# Fitting a helical minibinder to a halobacterial ester cyclase

A surface that mixes oily and charged groups poses a double problem: a binder must cover the nonpolar atoms without stranding polar ones away from water. The target here, an ester cyclase from Halobacteria, presented such a surface, with methionine, aromatic and arginine side chains on its strands and a border of loops and helix.

Target sequence: MTDSEPTSQLEANKRLARRIPEEIFAEGDLDLLDELYAEDAVERNAMGTHRGRPAIRESYNSFLTAFPDVSQTVENIVAEGDLVAVRITSRGTHKGELGGLEPTGKEIEVQQMFFARIKDGRITERWFLPDNLSLLQQLGVIDFPPS

The binder had 64 residues and met this site with two helices joined by a loop.

Starting sequence: PTKRQIGIKNSKEGIEEVYDFIDMLKENSDKFSKDILEDAFKRIKREIIALKLLIEALEEKDRS

Folding the sequences together gives this model.
């Protein structure tokens, strides 16, 4: 095998990245972090920057506590080089604490995006764009901005 | 530290994550289509707006 097979690697990278929304979050299966992420992976998400699997797991568990019924649908996925860009729709109900915010009971539906860097069949870095503007508006936390 | 001071600190850390994201996009701009890059930057602008609104909301509660 040579480096002349980039298309099959790009498809493998897409399959790996889509497991985050489709299995980790849709199933609440945090044990998959051990399979999908490098030991020293860096995750940048709405809860901050997390280094290593235990910190990433804690951040995902915090999110699942806030939205225990979360579902995520992959809308679009593009792989280039060692990066994958994924667009998702996230749905759920705010039933637990979210970064100091007490549960509102409100339903959310937000369009989100993430980039994942993949090396040696594992995610080494992830950048998450949660669309907090929409999320916080739907939760009733942000009103019309004052001027 | 008060709840307000913690909230302001977390908002500043969110701004640093935006800078890291911008750096990643710049370093890899030749790898993605214009559509992907424009969408990512549009979303980054929305995250900045959200951070600004949270900071303003926290500051208004301090003025009681």
């Amino acid at each position: 095998m040579t480096d002349s097979e980039p298309t099959s690697q790009l498809e493998a990278n897409k399959r790996l990245a889509r497991r985050i929304p489709e299995e980790i979050f849709a199933e609440g299966d945090l044990d998959l972090l051990d399979e999908l992420y490098a030991e020293d992976a860096v995750e940048r998400n709405a809860m901050g920057t997390h280094r290593g699997r235990p910190a990433i797991r804690e951040s995902y568990n915090s999110f699942l506590t806030a939205f225990p019924d979360v579902s995520q649908t992959v809308e679009n996925i593009v792989a280039e080089g060692d990066l994958v860009a994924v667009r998702i729709t996230s749905r759920g109900t705010h039933k637990g604490e979210l970064g100091g915010l007490e549960p509102t009971g409100k339903e959310i539906e937000v369009q989100q995006m993430f980039f994942a860097r993949i090396k040696d069949g594992r995610i080494t870095e992830r950048w998450f764009l949660p669309d907090n503007l929409s999320l916080l508006q739907q939760l009733g936390v942000i009103d019309f901005p004052p001027s | 530290p008060t709840k307000r001071q913690i909230g302001i600190k977390n908002s500043k850390e969110g701004i640093e994550e935006v800078y890291d994201f911008i750096d990643m996009l710049k370093e890899n701009s030749d790898k993605f289509s214009k559509d992907i890059l424009e969408d990512a930057f549009k979303r980054i602008k929305r995250e900045i707006i959200a951070l600004k609104l949270l900071i303003e909301a926290l500051e208004e509660k301090d003025r009681s």

All structures were computed rather than measured, so every effect on binding described here is a prediction. Each variant was made from the reference, meaning the best design up to that point, and compared with it. Its swaps were carried forward only if it ranked higher.

## 1. L54F

L54F was predicted to be harmless, but brought no gain and was not kept. On the binder's second helix, Leu54 had rested against target Leu136. Phenylalanine preserved that contact and reached target Val141 as well, so there appeared to be room for a ring but little reward for one.

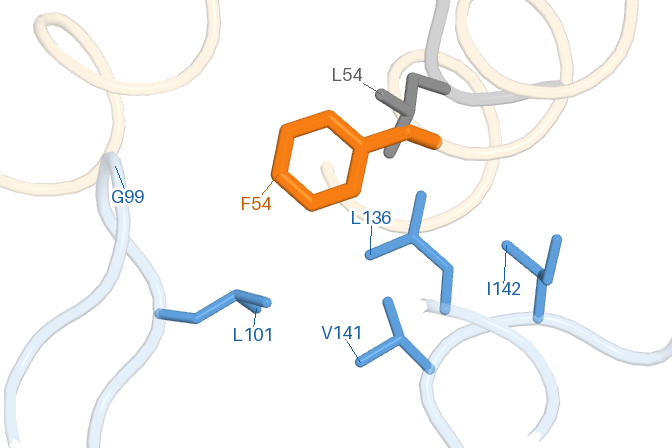
L54F is shown with the old side chain in gray, the new one in orange, and target residues including Leu136 and Val141 in blue. Throughout, dashed lines are the polar contacts of just the one model drawn; only those that persist from model to model count as bonds in the text.

## 2. E47K + L53I

E47K + L53I ranked worse than the reference. Binder Glu47 had hydrogen-bonded to the backbone of target Asp131 and Asn132, whereas lysine merely lay against target Leu129. Binder position 53 still touched target Ile142. The lost hydrogen bonds were the likelier cause, apparently outweighing any relief from having two acids close together.

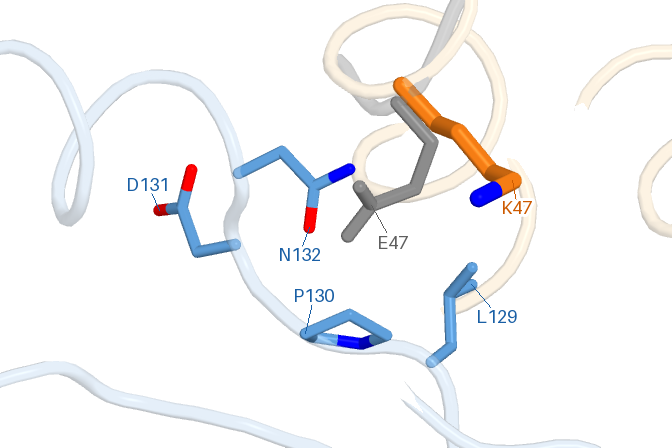
E47K is shown beside target Leu129, Pro130, Asp131 and Asn132.

## 3. D20V

D20V left the ranking essentially unchanged. Asp20, on the binder's first helix, had formed a salt bridge with target Arg44, and valine simply packed against the same arginine. Either the ion pair contributed little or the new packing made up for it.

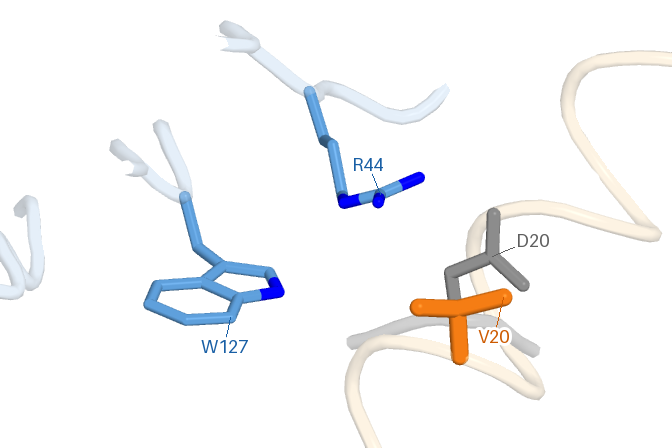
D20V is shown with target Arg44 and Trp127.

## 4. R43K + L53I

The predicted effect of R43K + L53I was neutral. Arg43, on the binder's second helix, had hydrogen-bonded to the backbone of target Gln111 while sitting near the like charge of target Arg87. Lysine gave up both, but still covered target Met113 and Leu129 and also met Gln112. Binder Ile53 added a contact with target Phe144. Gains and losses may have balanced.

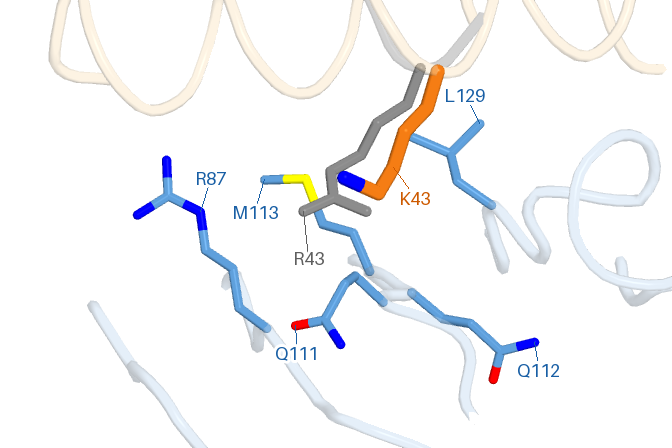
R43K is shown among target Arg87, Gln111, Gln112, Met113 and Leu129.

## 5. D39A

D39A was predicted to be very harmful. Asp39, on the binder's second helix, had packed against target Arg87 and formed a salt bridge with it, while alanine only grazed target Met113. Binder Asp35 lost its own bridge to that arginine, and binder Arg43 its backbone hydrogen bond. This single swap suggested that Asp39 anchored a wider polar network.

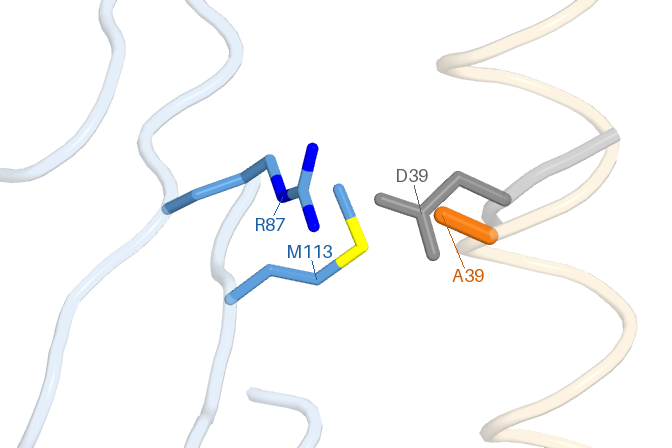
D39A is shown with target Arg87 and Met113.

## 6. F21L + R43L

F21L + R43L ranked level with the reference, and neither swap was adopted. On the binder's first helix, Leu21 retained the phenylalanine's contacts with target Phe115, Trp127 and Leu129, but not Phe128. Binder Leu43 covered target Met113, Leu129 and Asp131 but could not hydrogen-bond to Gln111. The tie could have reflected two negligible effects or two opposing ones.

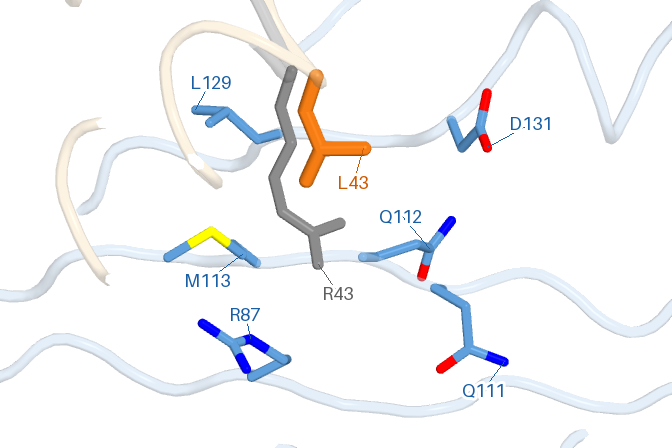
R43L is shown near target Gln111, Met113, Leu129 and Asp131.

## 7. E47S + L53I

For E47S + L53I, the predicted effect was negative. Binder Ser47 only brushed target Pro130 and Asn132, and the glutamate's hydrogen bonds to the target backbone disappeared. Binder Ile53 stayed on target Ile142. Since L53I had been tolerated in variant 4, suspicion fell on serine, which was polar but probably too short.

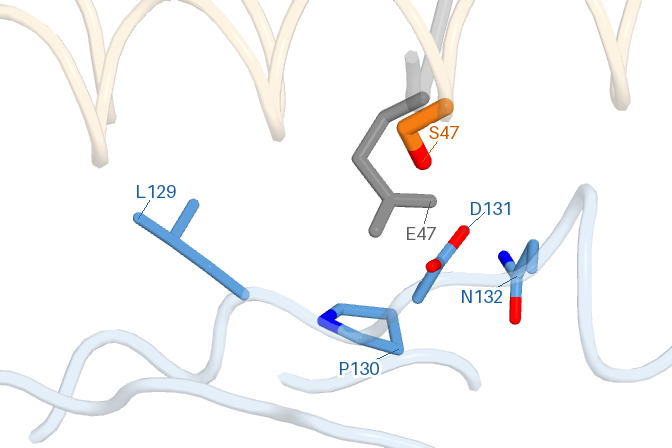
E47S is shown beside the target segment from Leu129 to Asn132.

## 8. D39Q + A50S

D39Q + A50S ranked far lower. Lacking a charge, binder Gln39 hardly engaged target Arg87, and the neighboring bridge from binder Asp35 again vanished. Binder Ser50 sat against target Asn132 and Leu133 as alanine had. The resemblance to D39A implicated the missing carboxylate, although a cost from the new hydroxyl could not be excluded.

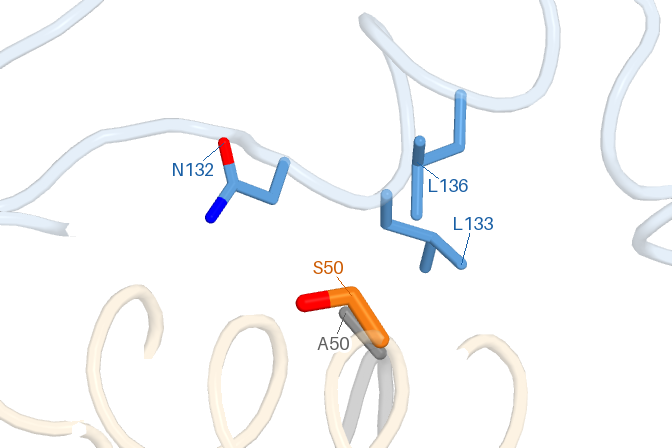
A50S is shown with target Asn132, Leu133 and Leu136.

## 9. M24F + R43L

M24F + R43L was predicted to be harmless, though no improvement. Binder Met24 had lain on target Phe115 and Trp127, and phenylalanine extended that coverage to Leu83. Binder Leu43 again gave up the hydrogen bond to target Gln111. The larger ring may have offset a cost at position 43, but the pairing left this unresolved.

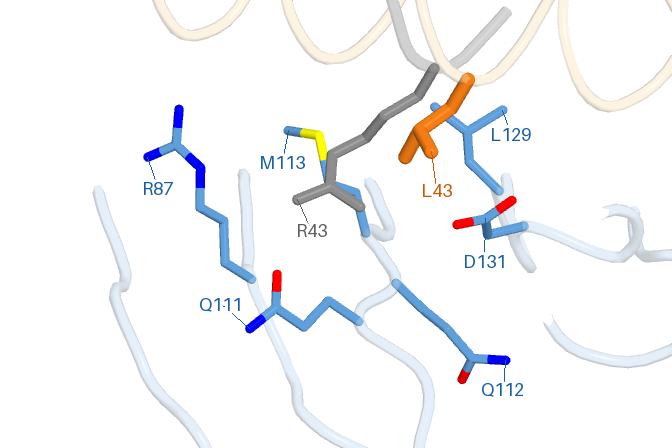
R43L is shown amid target Arg87, Gln111, Met113 and Leu129.

## 10. R46N + L54V

R46N + L54V ranked lower than the reference. Binder Arg46 had made a salt bridge with target Asp131 and a hydrogen bond to Ser134, whereas asparagine kept only the packing on target Leu133. Binder Val54 scarcely reached target Leu136. Both swaps shortened a side chain on the second helix, and either could have contributed.

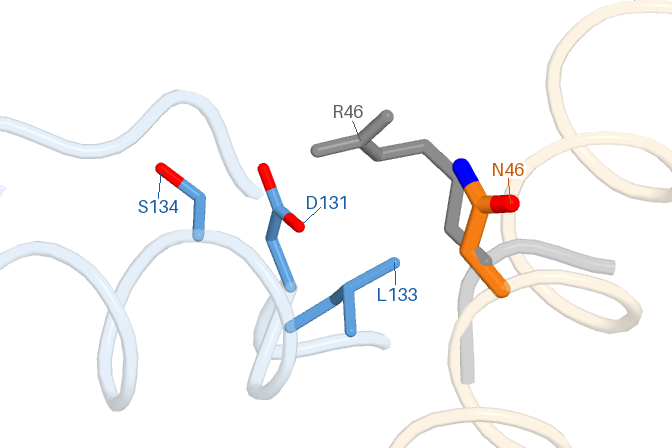
R46N is shown with target Asp131, Leu133 and Ser134.

## 11. L53E

L53E made no appreciable difference to the ranking. Binder Glu53 touched target Ile142, as leucine had, and also Phe144. Its methylene groups plausibly supplied the packing while the carboxylate stayed in water, an arrangement often possible at the rim of an interface.

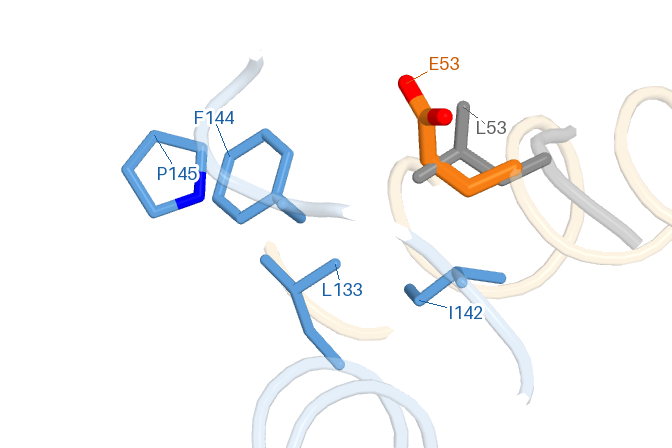
L53E is shown near target Leu133, Ile142, Phe144 and Pro145.

## 12. R43Y + E60T

The predicted effect of R43Y + E60T was strongly negative. Binder Tyr43 preserved the hydrogen bond to target Gln111 and packed more widely than arginine, while binder position 60 had no lasting target contact before or after. Binder Glu47 shifted from target Asp131 toward Asn132. The rigid ring may have fitted poorly, but the contacts did not explain so large a drop.

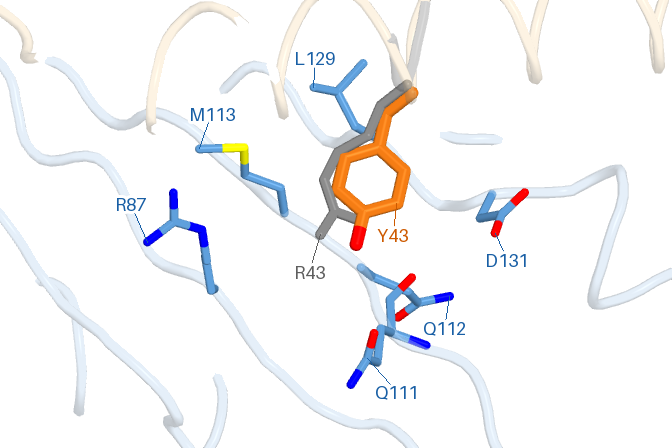
R43Y is shown among target Gln111, Gln112, Met113, Leu129 and Asp131.

## 13. F21L

On its own, F21L ranked better and became the new reference. Binder Leu21 remained against target Phe115, Trp127 and Leu129 and let go of Phe128. No new contact accounted for the gain, though the smaller side chain may have settled more easily among the rings. In hindsight, R43L had probably masked this benefit in variant 6.

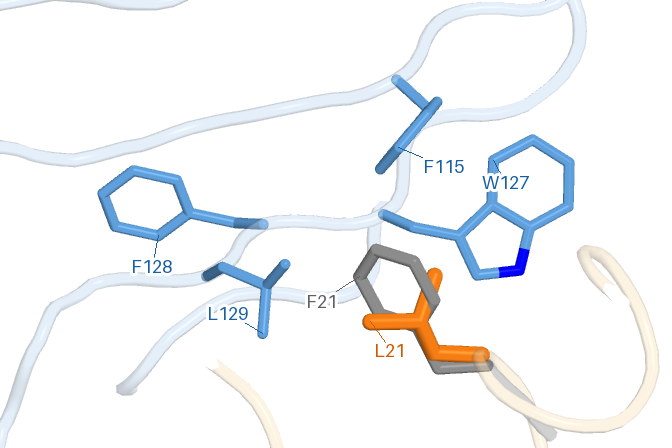
F21L is shown with target Phe115, Trp127, Phe128 and Leu129.

## 14. E16Q + R43L

Added to the Leu21 reference, E16Q + R43L was predicted to be harmful. Binder position 16 made no persistent target contact in either form. Binder Leu43 lost the hydrogen bond to target Gln111 and placed a nonpolar group against Asp131, while binder Asp35 lost its bridge to target Arg87. A cost from leucine agreed with variant 6, although removing the charge at position 16 might also have mattered.

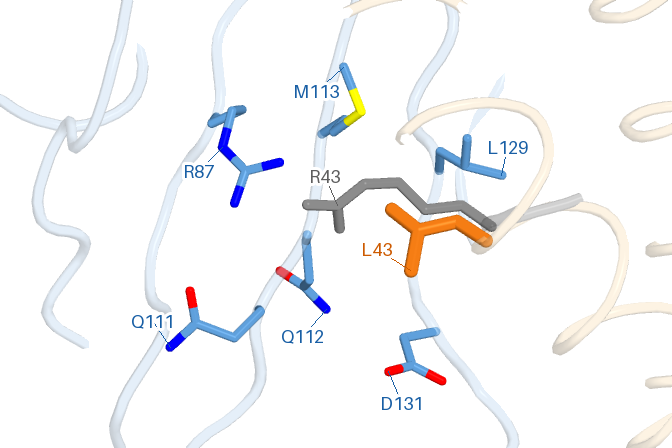
R43L is shown beside target Arg87, Gln112, Met113 and Asp131.

## 15. S33P + A57V

S33P + A57V was predicted to be helpful, and both swaps joined F21L in the reference. Late in the binder's second helix, Val57 packed against target Val141, which alanine had only skimmed. In the binder's loop, Pro33 lightly touched target Val78, where serine had made no steady contact. Better nonpolar coverage, a stiffer loop or both could have produced the gain, which came despite lost packing at binder Ile36.

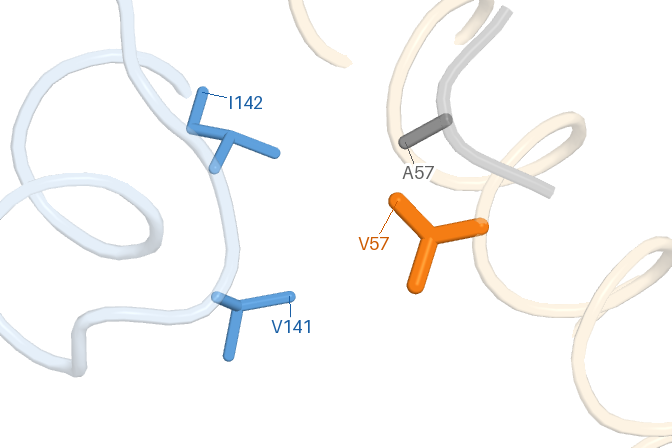
A57V is shown with target Val141 and Ile142.

## 16. F32M + E47L

F32M + E47L ranked worse. Phe32, in the binder's loop, had spanned target Leu83, Ala85 and Phe115, but methionine reached only Phe115. Binder Leu47 lay on target Pro130 and could not reproduce the glutamate's hydrogen bonds to target Asn132. Each swap removed something plausibly useful, so their costs could not be separated.

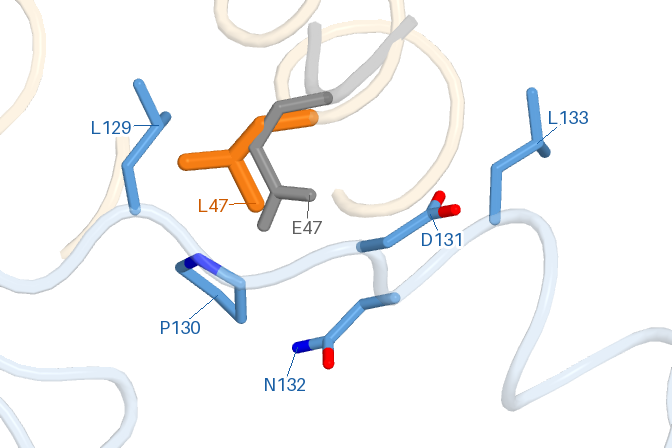
E47L is shown along the target segment from Leu129 to Leu133.

## 17. F32V + D35Y

With F32V + D35Y, the predicted effect was negative. Binder Val32 made only glancing contact with target Leu83 and Phe115. Binder Tyr35 leaned on target Arg87 in place of the aspartate's salt bridge. The decline could have come from the uncovered nonpolar patch, the missing ion pair or both.

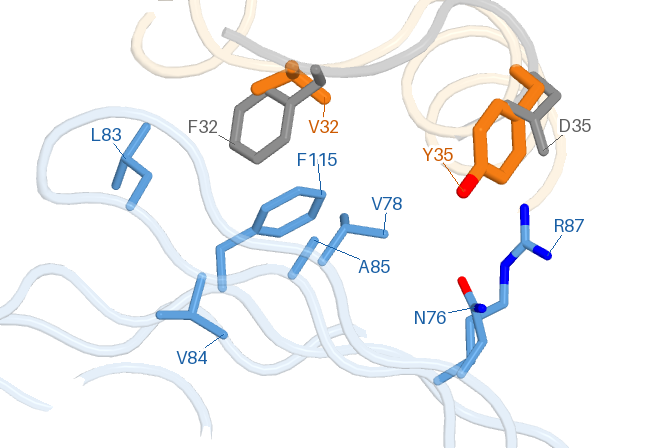
F32V + D35Y is shown with target Val78, Leu83, Ala85, Arg87 and Phe115.

## 18. R4Y + E17A

R4Y + E17A ranked higher, and both first-helix swaps were kept. Binder Tyr4, like the arginine before it, barely met target Gly100. Binder Ala17 stayed against target Arg44 and Gly48 but gave up the glutamate's hydrogen bonds to Thr49. Elsewhere, binder Lys3 gained a salt bridge with target Glu102, and binder Asn10 reached target Met47. The glutamate's bonds may not have repaid the cost of shedding its water, but neither swap was tested alone.

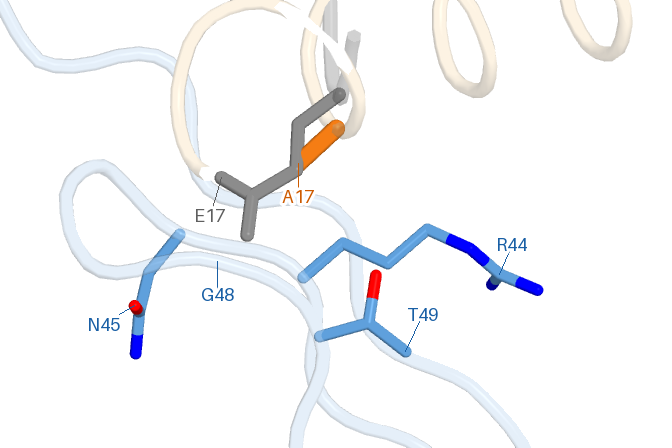
E17A is shown with target Arg44, Asn45, Gly48 and Thr49.

## The resulting design

The best design carried R4Y + E17A + F21L + S33P + A57V. It ranked far better than the start, and its interface was modeled with confidence.

Final sequence: PTKYQIGIKNSKEGIEAVYDLIDMLKENSDKFPKDILEDAFKRIKREIIALKLLIEVLEEKDRS

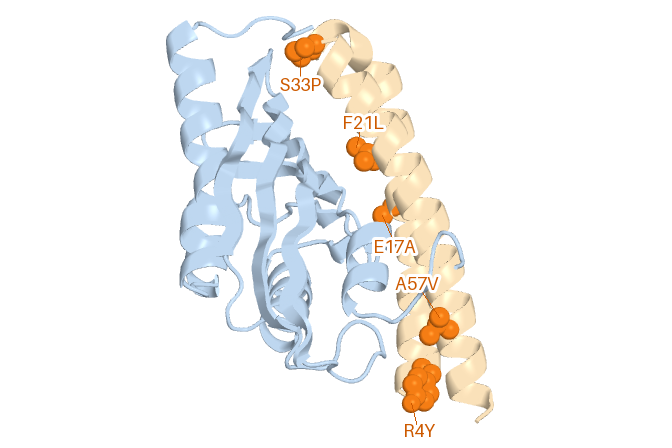
The final complex is shown with the target in pale blue, the binder in pale orange, and side chains that differ from the start as orange spheres.

## What this target wants from a binder

The predictions favored a nonpolar center, with binder Leu21, Met24 and Phe32 together covering target Leu83, Phe115, Trp127 and Leu129. Size had to suit each position: leucine outranked phenylalanine at 21, whereas both variants that removed the ring at 32 ranked lower, each alongside another swap.

Beside that center, they favored specific polar partners on the second helix. The clearest was binder Asp39, which joined Asp35 in pairing with target Arg87. Evidence from paired swaps also supported a glutamate at binder position 47, long enough to hydrogen-bond to the target backbone at Asn132, and an arginine at 46 facing target Asp131. Binder position 43 seemed best served by a long, flexible cation, either arginine or lysine.

The margins were more permissive, accepting valine at binder position 20, glutamate at 53 and phenylalanine at 54 without gain. Binder Pro33 with Val57, and Tyr4 with Ala17, were favored as pairs. The predictions argued against removing the charge at binder position 39, replacing Glu47, shortening Arg46, shrinking Phe32, or placing leucine or especially tyrosine at 43. Added contact alone was a poor guide to what ranked higher.